Designing a minibinder against a DUF2853 family protein

The target is a DUF2853 family protein from Hyphomicrobiales.

Target sequence: MDHLADVKKYTSSVDEKAVQGLAKTYALVMSKADTRYVAASDPEEVTRVVENFCKKKLGRKESDADLANVVKAQCEKMKADRTKSRITVYYLIAEHFKALSMFHPK

Starting minibinder sequence: SNNLKNLSKKERKKVIKAAKKEAKKIGKKYGVSKEVQKAVDDYIDVRLKGDSPDLKELQKAKKKYKKAAKKSGLSQKKADWMLLEVLDSL

The predicted pose of the binder on its target:
């Protein structure tokens, strides 16, 4: 899967280091469809992204409702895709919060 | 939470210890055996021991974790979700 090409479909001035870092961080879960893709219509999946990625990984303190709205808004940018790559969803969320540098490898 | 660049050996050991403590909380949430928890701890060691962990070593640690989960009766689907949650905590 070409994560950089996928991210470029939905945003400009793509931070290639962040794409690389996200892909490395989550490589082990990309082999299974349930964890490779984000099922944006599933409230349980939105809750997982809010609790585990937004709050735990990104350290966000906004309300659950505000974080859920951000998650849904990023997935809406990807509405043309039948399946939404977790790497790309996470990239767009991190970009929204100006947190892409957290994922720079070195 | 994931600024591991240029950490001293002592600082890295502290980060690994904290990551294992959080992974233990996650493991309790999923009701995992001690053997599954040890396999997660081994994965964390591989993942955080350096700035550029080897993907082959990470895949080997994942296979060990998935085998331990299967042996303990934890469903492979739950094991996949637990691994994702652990990755989000690192």
């Amino acid at each position: 899967m070409d994560h950089l090409a996928d991210v470029k479909k939905y945003t400009s001035s793509v931070d290639e280091k962040a794409v690389q870092g996200l892909a490395k961080t989550y490589a082990l879960v990309m082999s299974k469809a349930d964890t490779r893709y984000v099922a944006a219509s599933d409230p349980e999946e939105v809750t997982r992204v809010v609790e585990n990625f937004c709050k735990k990984k990104l350290g966000r303190k906004e309300s659950d409702a505000d974080l859920a709205n951000v998650v849904k808004a990023q997935c809406e940018k990807m509405k043309a895709d039948r399946t939404k790559s977790r790497i790309t969803v996470y990239y767009l969320i991190a970009e929204h919060f100006k947190a892409l540098s957290m994922f720079h490898p070195k | 939470s994931n600024n591991l660049k240029n950490l001293s050996k002592k600082e890295r050991k502290k980060v690994i210890k904290a990551a294992k403590k959080e992974a233990k909380k996650i493991g309790k949430k999923y009701g995992v055996s001690k053997e599954v928890q040890k396999a997660v701890d081994d994965y964390i060691d591989v993942r955080l021991k350096g700035d550029s962990p080897d993907l082959k070593e990470l895949q080997k640690a994942k296979k060990k974790y998935k085998k331990a989960a299967k042996k303990s009766g934890l469903s492979q689907k739950k094991a996949d979700w637990m691994l994702l949650e652990v990755l989000d905590s690192l």

All structures and outcomes described here come from computational predictions of the binding interface, not from measurements.

The first variant combines W81K and D88A in helix 4 of the binder, and it ranks far worse than the starting design. Originally, W81 lies against target D34, T35 and R48, while D88 hydrogen-bonds to target Y26 and touches target N52. The mutations put a positive charge near an arginine and remove a hydrogen-bond acceptor. Either could be costly, but the variant has no reliable predicted binding mode, and the two effects cannot be separated.

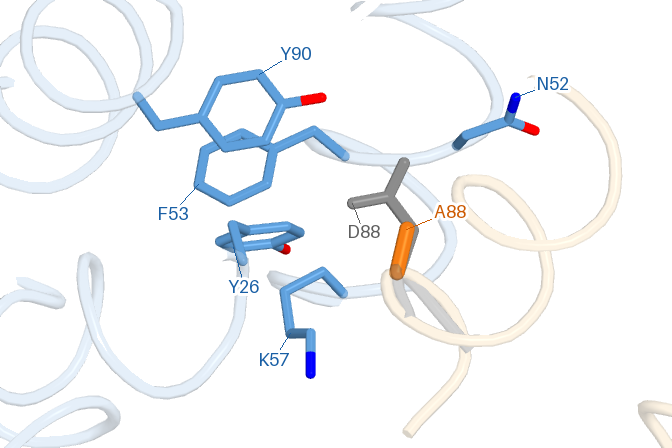
D88A near target Y26, N52 and K57, with the variant overlaid on the earlier pose, the old side chain gray, the new one orange and target residues blue. Only one of the repeated predictions is pictured each time, with dashes for its possible hydrogen bonds; some don't hold up in repeat predictions, and the text doesn't count them.

E85H, also in helix 4, is expected to give a much weaker binder. The starting glutamate rests against target N52 and forms a salt bridge with target K56. With histidine, the complex can no longer be modelled with confidence. A mostly uncharged ring is probably a poor substitute for a flexible carboxylate beside a lysine.

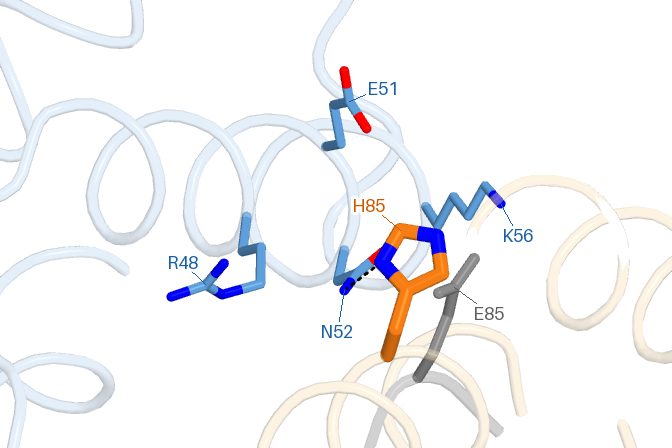
E85H with target R48, N52 and K56.

The pair N2D and E22P ranks worse. Binder N2, in the N-terminal loop, only grazes target M102, and aspartate makes no lasting contact. The likelier cost is in helix 1, where E22 loses its salt bridge to target K56 and proline may also disturb the helical backbone, although neither mutation is tested alone.

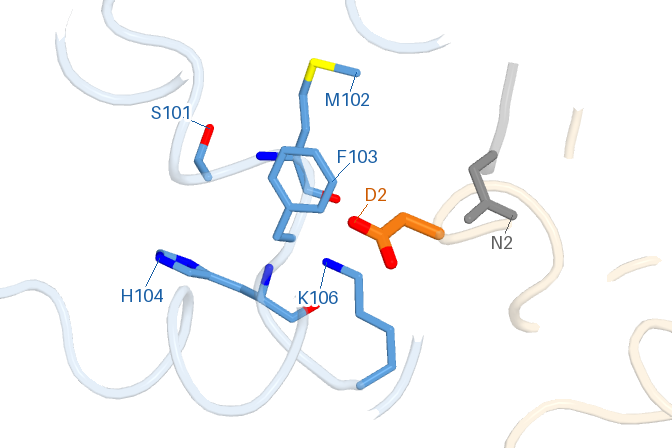
N2D near target M102, F103 and K106, with the old binder overlaid on the new pose.

Y43R, in helix 2, is computed to be highly unfavorable. Arginine still touches target L28, as the tyrosine does, but binder K62 loses its hydrogen bond to the backbone of that leucine. A charged side chain may suit this nonpolar spot poorly and unsettle the neighboring contact.

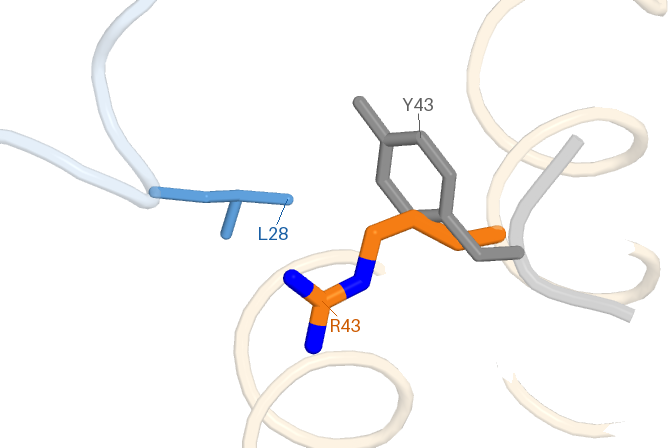
Y43R beside target L28.

With E85D, the design ranks far worse. Aspartate keeps the negative charge and hydrogen-bonds to target N52, but the salt bridge to target K56 disappears. The side chain is one methylene shorter, which suggests that this position needs reach as well as charge.

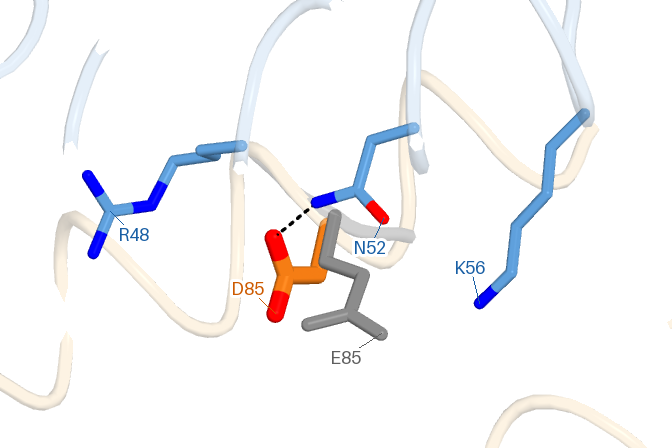
E85D with target R48, N52 and K56.

The variant carrying K5R and L84F is expected to be a much weaker binder. Binder K5 is a loop residue lying against target K106, whereas L84, in helix 4, nestles among target Y26, V29, T35 and R86. No dependable pose emerges for the variant. Crowding by the larger, rigid phenyl ring is a plausible cause, though K5R may contribute.

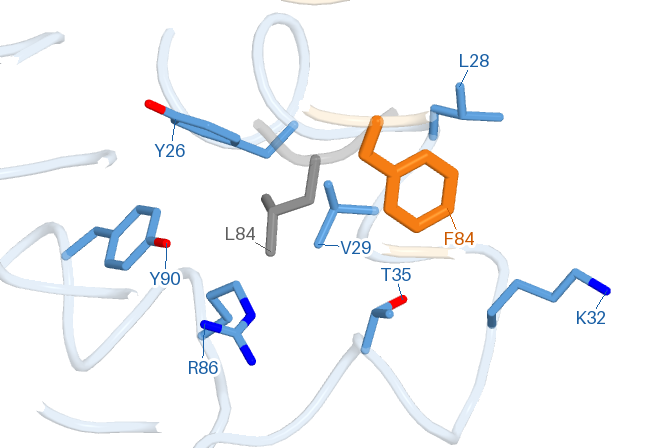
L84F among target Y26, V29, T35 and R86.

L84E on its own also ranks far worse. The leucine's contacts with target Y26, V29, T35 and R86 give way to an uncertain binding mode. Although target R86 might seem to invite an acid, the site is largely nonpolar, and stripping water from a carboxylate there probably costs more than a charge pair could repay.

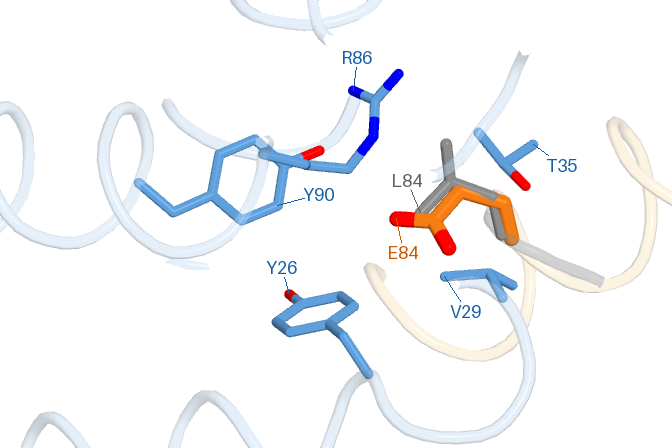
L84E overlaid on the earlier pose, among target Y26, V29, T35 and R86.

Combining D51N with D88A is computed to be very unfavorable. Binder D51, in a loop, originally touches target K106, and D88 supplies the hydrogen bond to target Y26. Again the binder cannot be placed reliably. The shared D88A links this result to the first variant and points toward the aspartate's importance, without proving it.

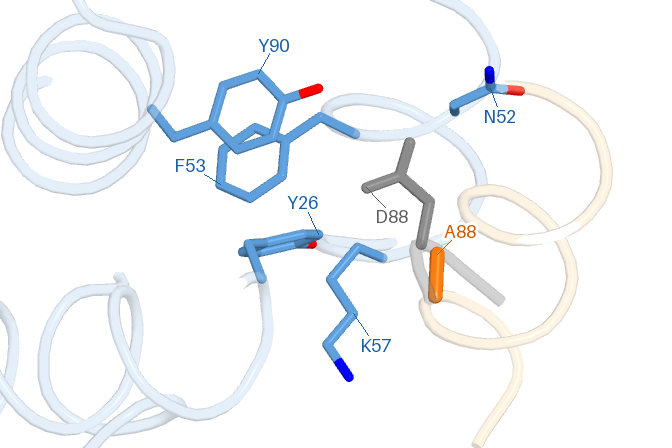
D88A with target Y26, N52, K57 and Y90.

E22L together with D80E ranks worse. In helix 4, D80 touches only target K32, while the longer glutamate also reaches target V29, S31 and T35, hydrogen-bonding to the serine and threonine. Binder W81 gains a contact with target R86 too. However, L22 cannot keep the salt bridge to target K56, binder Y43 leaves target L28, and binder L84 leaves target T35. The new hydrogen bonds apparently do not make up for these losses.

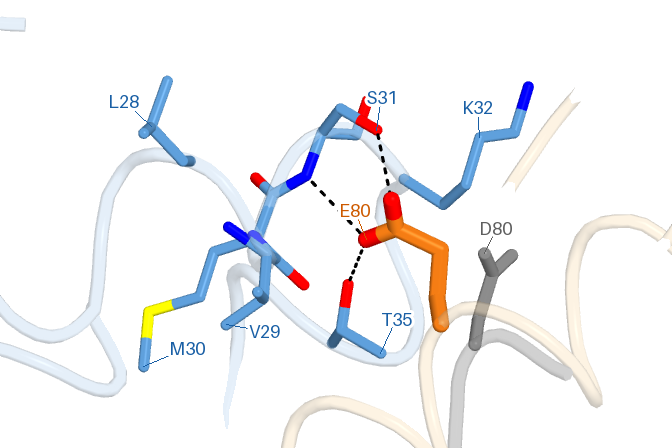
D80E with target V29, S31, K32 and T35.

The variant with L4N and W81L ranks better. In the binder's N-terminal loop, L4 has no steady partner, and asparagine merely brushes target K106. At position 81, leucine keeps the tryptophan's contact with target R48 but gives up target D34 and T35. Leucine favors helices and may fit more easily along the arginine's aliphatic stem, but the contacts do not explain the gain or assign it to either mutation. Both are carried forward in what is now the best design so far.

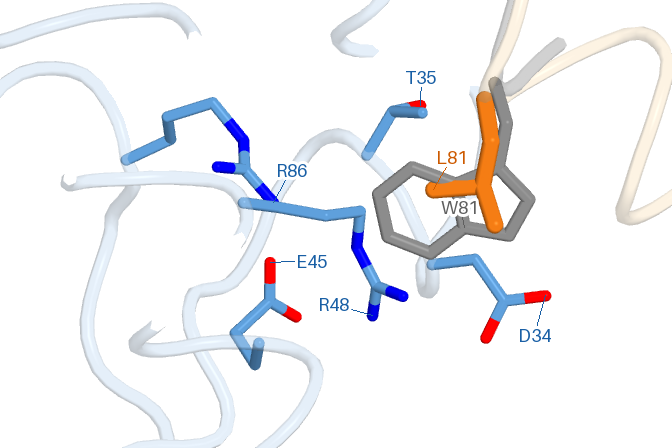
W81L with target D34, T35 and R48.

Adding M82L and L90I leaves the ranking about the same. Binder position 82, in helix 4, has no persistent target contact with either side chain, and the C-terminal residue 90 only skims target K57 before and after. These conservative changes lie outside the main contact surface, and neither is kept.

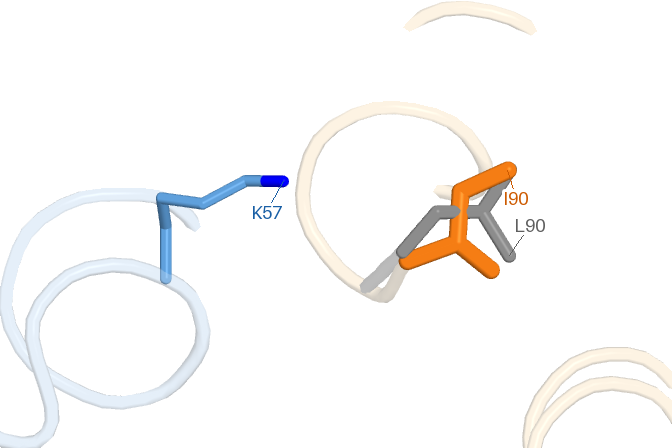
L90I near target K57.

L84H with E85T is expected to make a far weaker binder than the best design so far. A polar ring replaces the leucine that sits among target Y26, V29, T35 and R86, and a short, neutral side chain replaces the glutamate paired with target K56. The prediction yields no trustworthy pose. This agrees with the earlier single mutations at both positions, although the share of each is unknown.

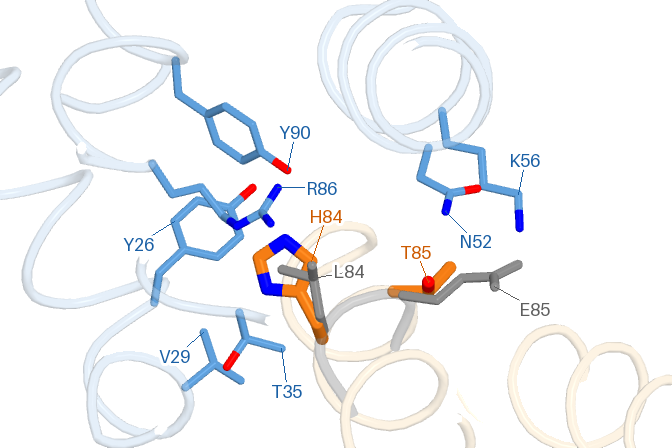
L84H and E85T overlaid on the earlier pose, with target Y26, V29, N52, K56 and R86.

L87V, in helix 4, is computed to be favorable. Like leucine, valine packs against target Y26 and V29 and keeps a backbone hydrogen bond to target K57. The differences appear elsewhere. Binder R47 gains a hydrogen bond to the backbone of target T25, and binder S52 gains one to target K24. Binder L84 trades target V29 for M30, and binder Y43 loses contact with target L28. The smaller side chain may let the binder settle into a slightly different position. This variant becomes the best design so far.

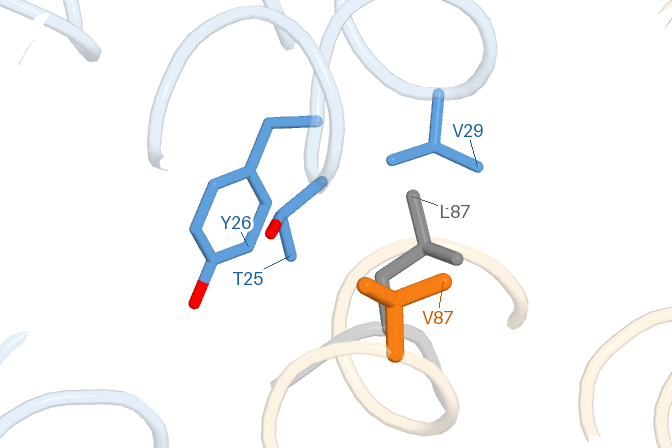
L87V with target T25, Y26 and V29.

Introducing N3F and K62V makes the design rank worse. Binder N3, in the N-terminal loop, grazes target K106, and phenylalanine spreads only light contacts over target T25 and M102 through K106. In helix 3, V62 still touches target L28 but cannot make the lysine's hydrogen bonds to the L28 backbone and to target S31. Binder K66 picks up S31, yet the hydrogen bonds from binder R47 and S52 vanish, binder K5 leaves target K106, and R47 ends up near the like-charged target K57. Losing the lysine's amino group plausibly disrupts this polar network, though N3F may play a part.

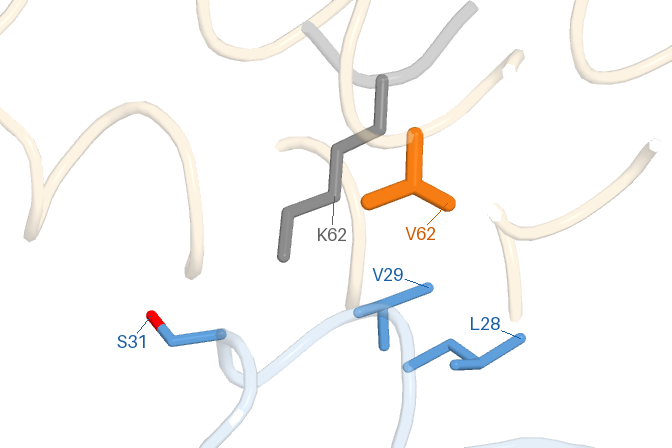
K62V with target L28, V29 and S31.

When N3F is paired with L90I, the ranking is essentially unchanged. Binder F3 now packs against target F103, but binder K5 loses target K106, so one peripheral contact seems to replace another. Binder I90, like the leucine, is only just in touch with target K57. Neither mutation is kept, but the tolerance of N3F here makes K62V the likelier cause of the previous decline.

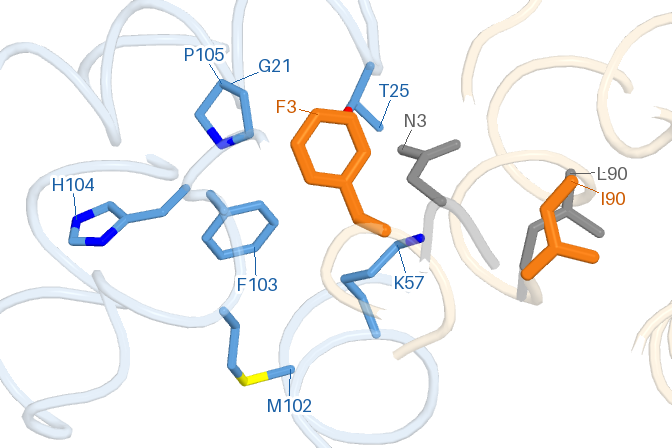
N3F and L90I with target F103 and K57.

D51N alone is computed to be roughly neutral. In the best design so far, this binder loop position has no steady target contact as either aspartate or asparagine. Hydrogen bonds from binder S52 to target K24 and from binder D88 to target Y90 drop out at little apparent cost. The mutation is not kept. Its mildness casts further suspicion on D88A in their earlier pairing, although the background has since changed.

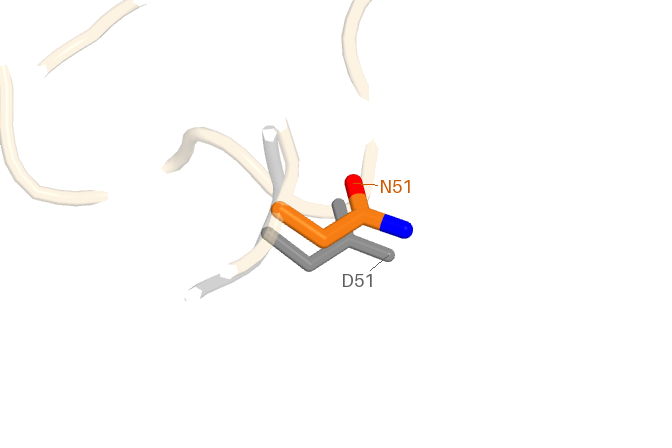
D51N, with no target residue close enough to be drawn.

The combination of L81K and D88A ranks far worse. Binder L81 rests on target R48, while D88 hydrogen-bonds to target Y26 and Y90, touches target N52 and shares a backbone hydrogen bond with target K57. As in the first variant, no convincing complex is predicted. Charge repulsion at position 81 and the missing carboxylate at position 88 are both reasonable explanations.

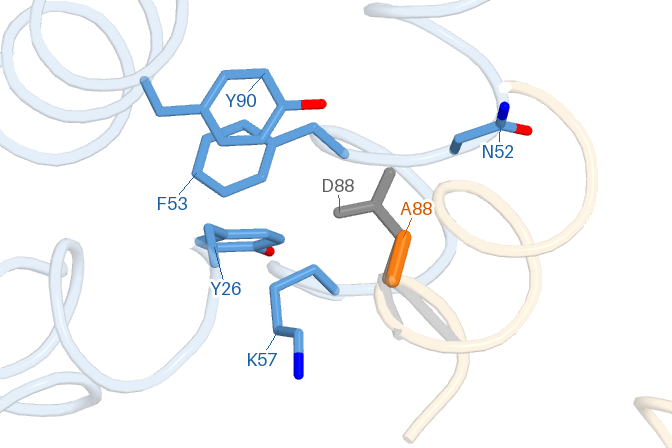
D88A overlaid on the earlier pose, with target Y26, N52, K57 and Y90.

The best design overall carries L4N, W81L and L87V. It ranks far better than the starting design, and its interface is predicted with confidence.

Final sequence: SNNNKNLSKKERKKVIKAAKKEAKKIGKKYGVSKEVQKAVDDYIDVRLKGDSPDLKELQKAKKKYKKAAKKSGLSQKKADLMLLEVVDSL

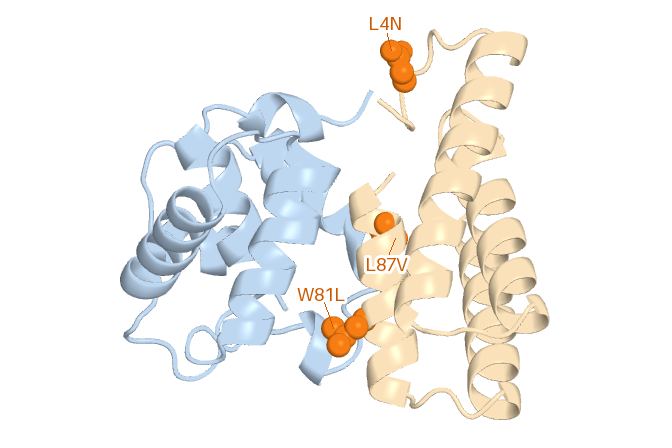
The final complex, with the target in pale blue, the binder in pale orange and the side chains that differ from the start as orange spheres.

For this target, the predictions favor an interface carried by binder helix 4, with modestly sized aliphatic residues next to well-placed acids. They prefer leucine at 84 against target Y26, M30, T35 and R86, and valine at 87 against target Y26 and V29. Leucine also suits position 81 beside target R48, though it was introduced together with L4N. Position 85 calls for glutamate, long enough to reach target K56, and position 88 appears to need aspartate for target Y26. Outside this helix, the predictions support keeping binder E22 paired with target K56, binder K62 bonded to target S31 and the L28 backbone, and tyrosine rather than arginine at 43.

The changes to avoid are a charge at binder position 84 and a shorter or neutral side chain at 85. Rings at 84, lysine at 81 and alanine at 88 also look unfavorable, although each was seen only alongside another mutation. Binder positions 3, 51, 82 and 90 appear tolerant, but the substitutions tried there offer little predicted gain.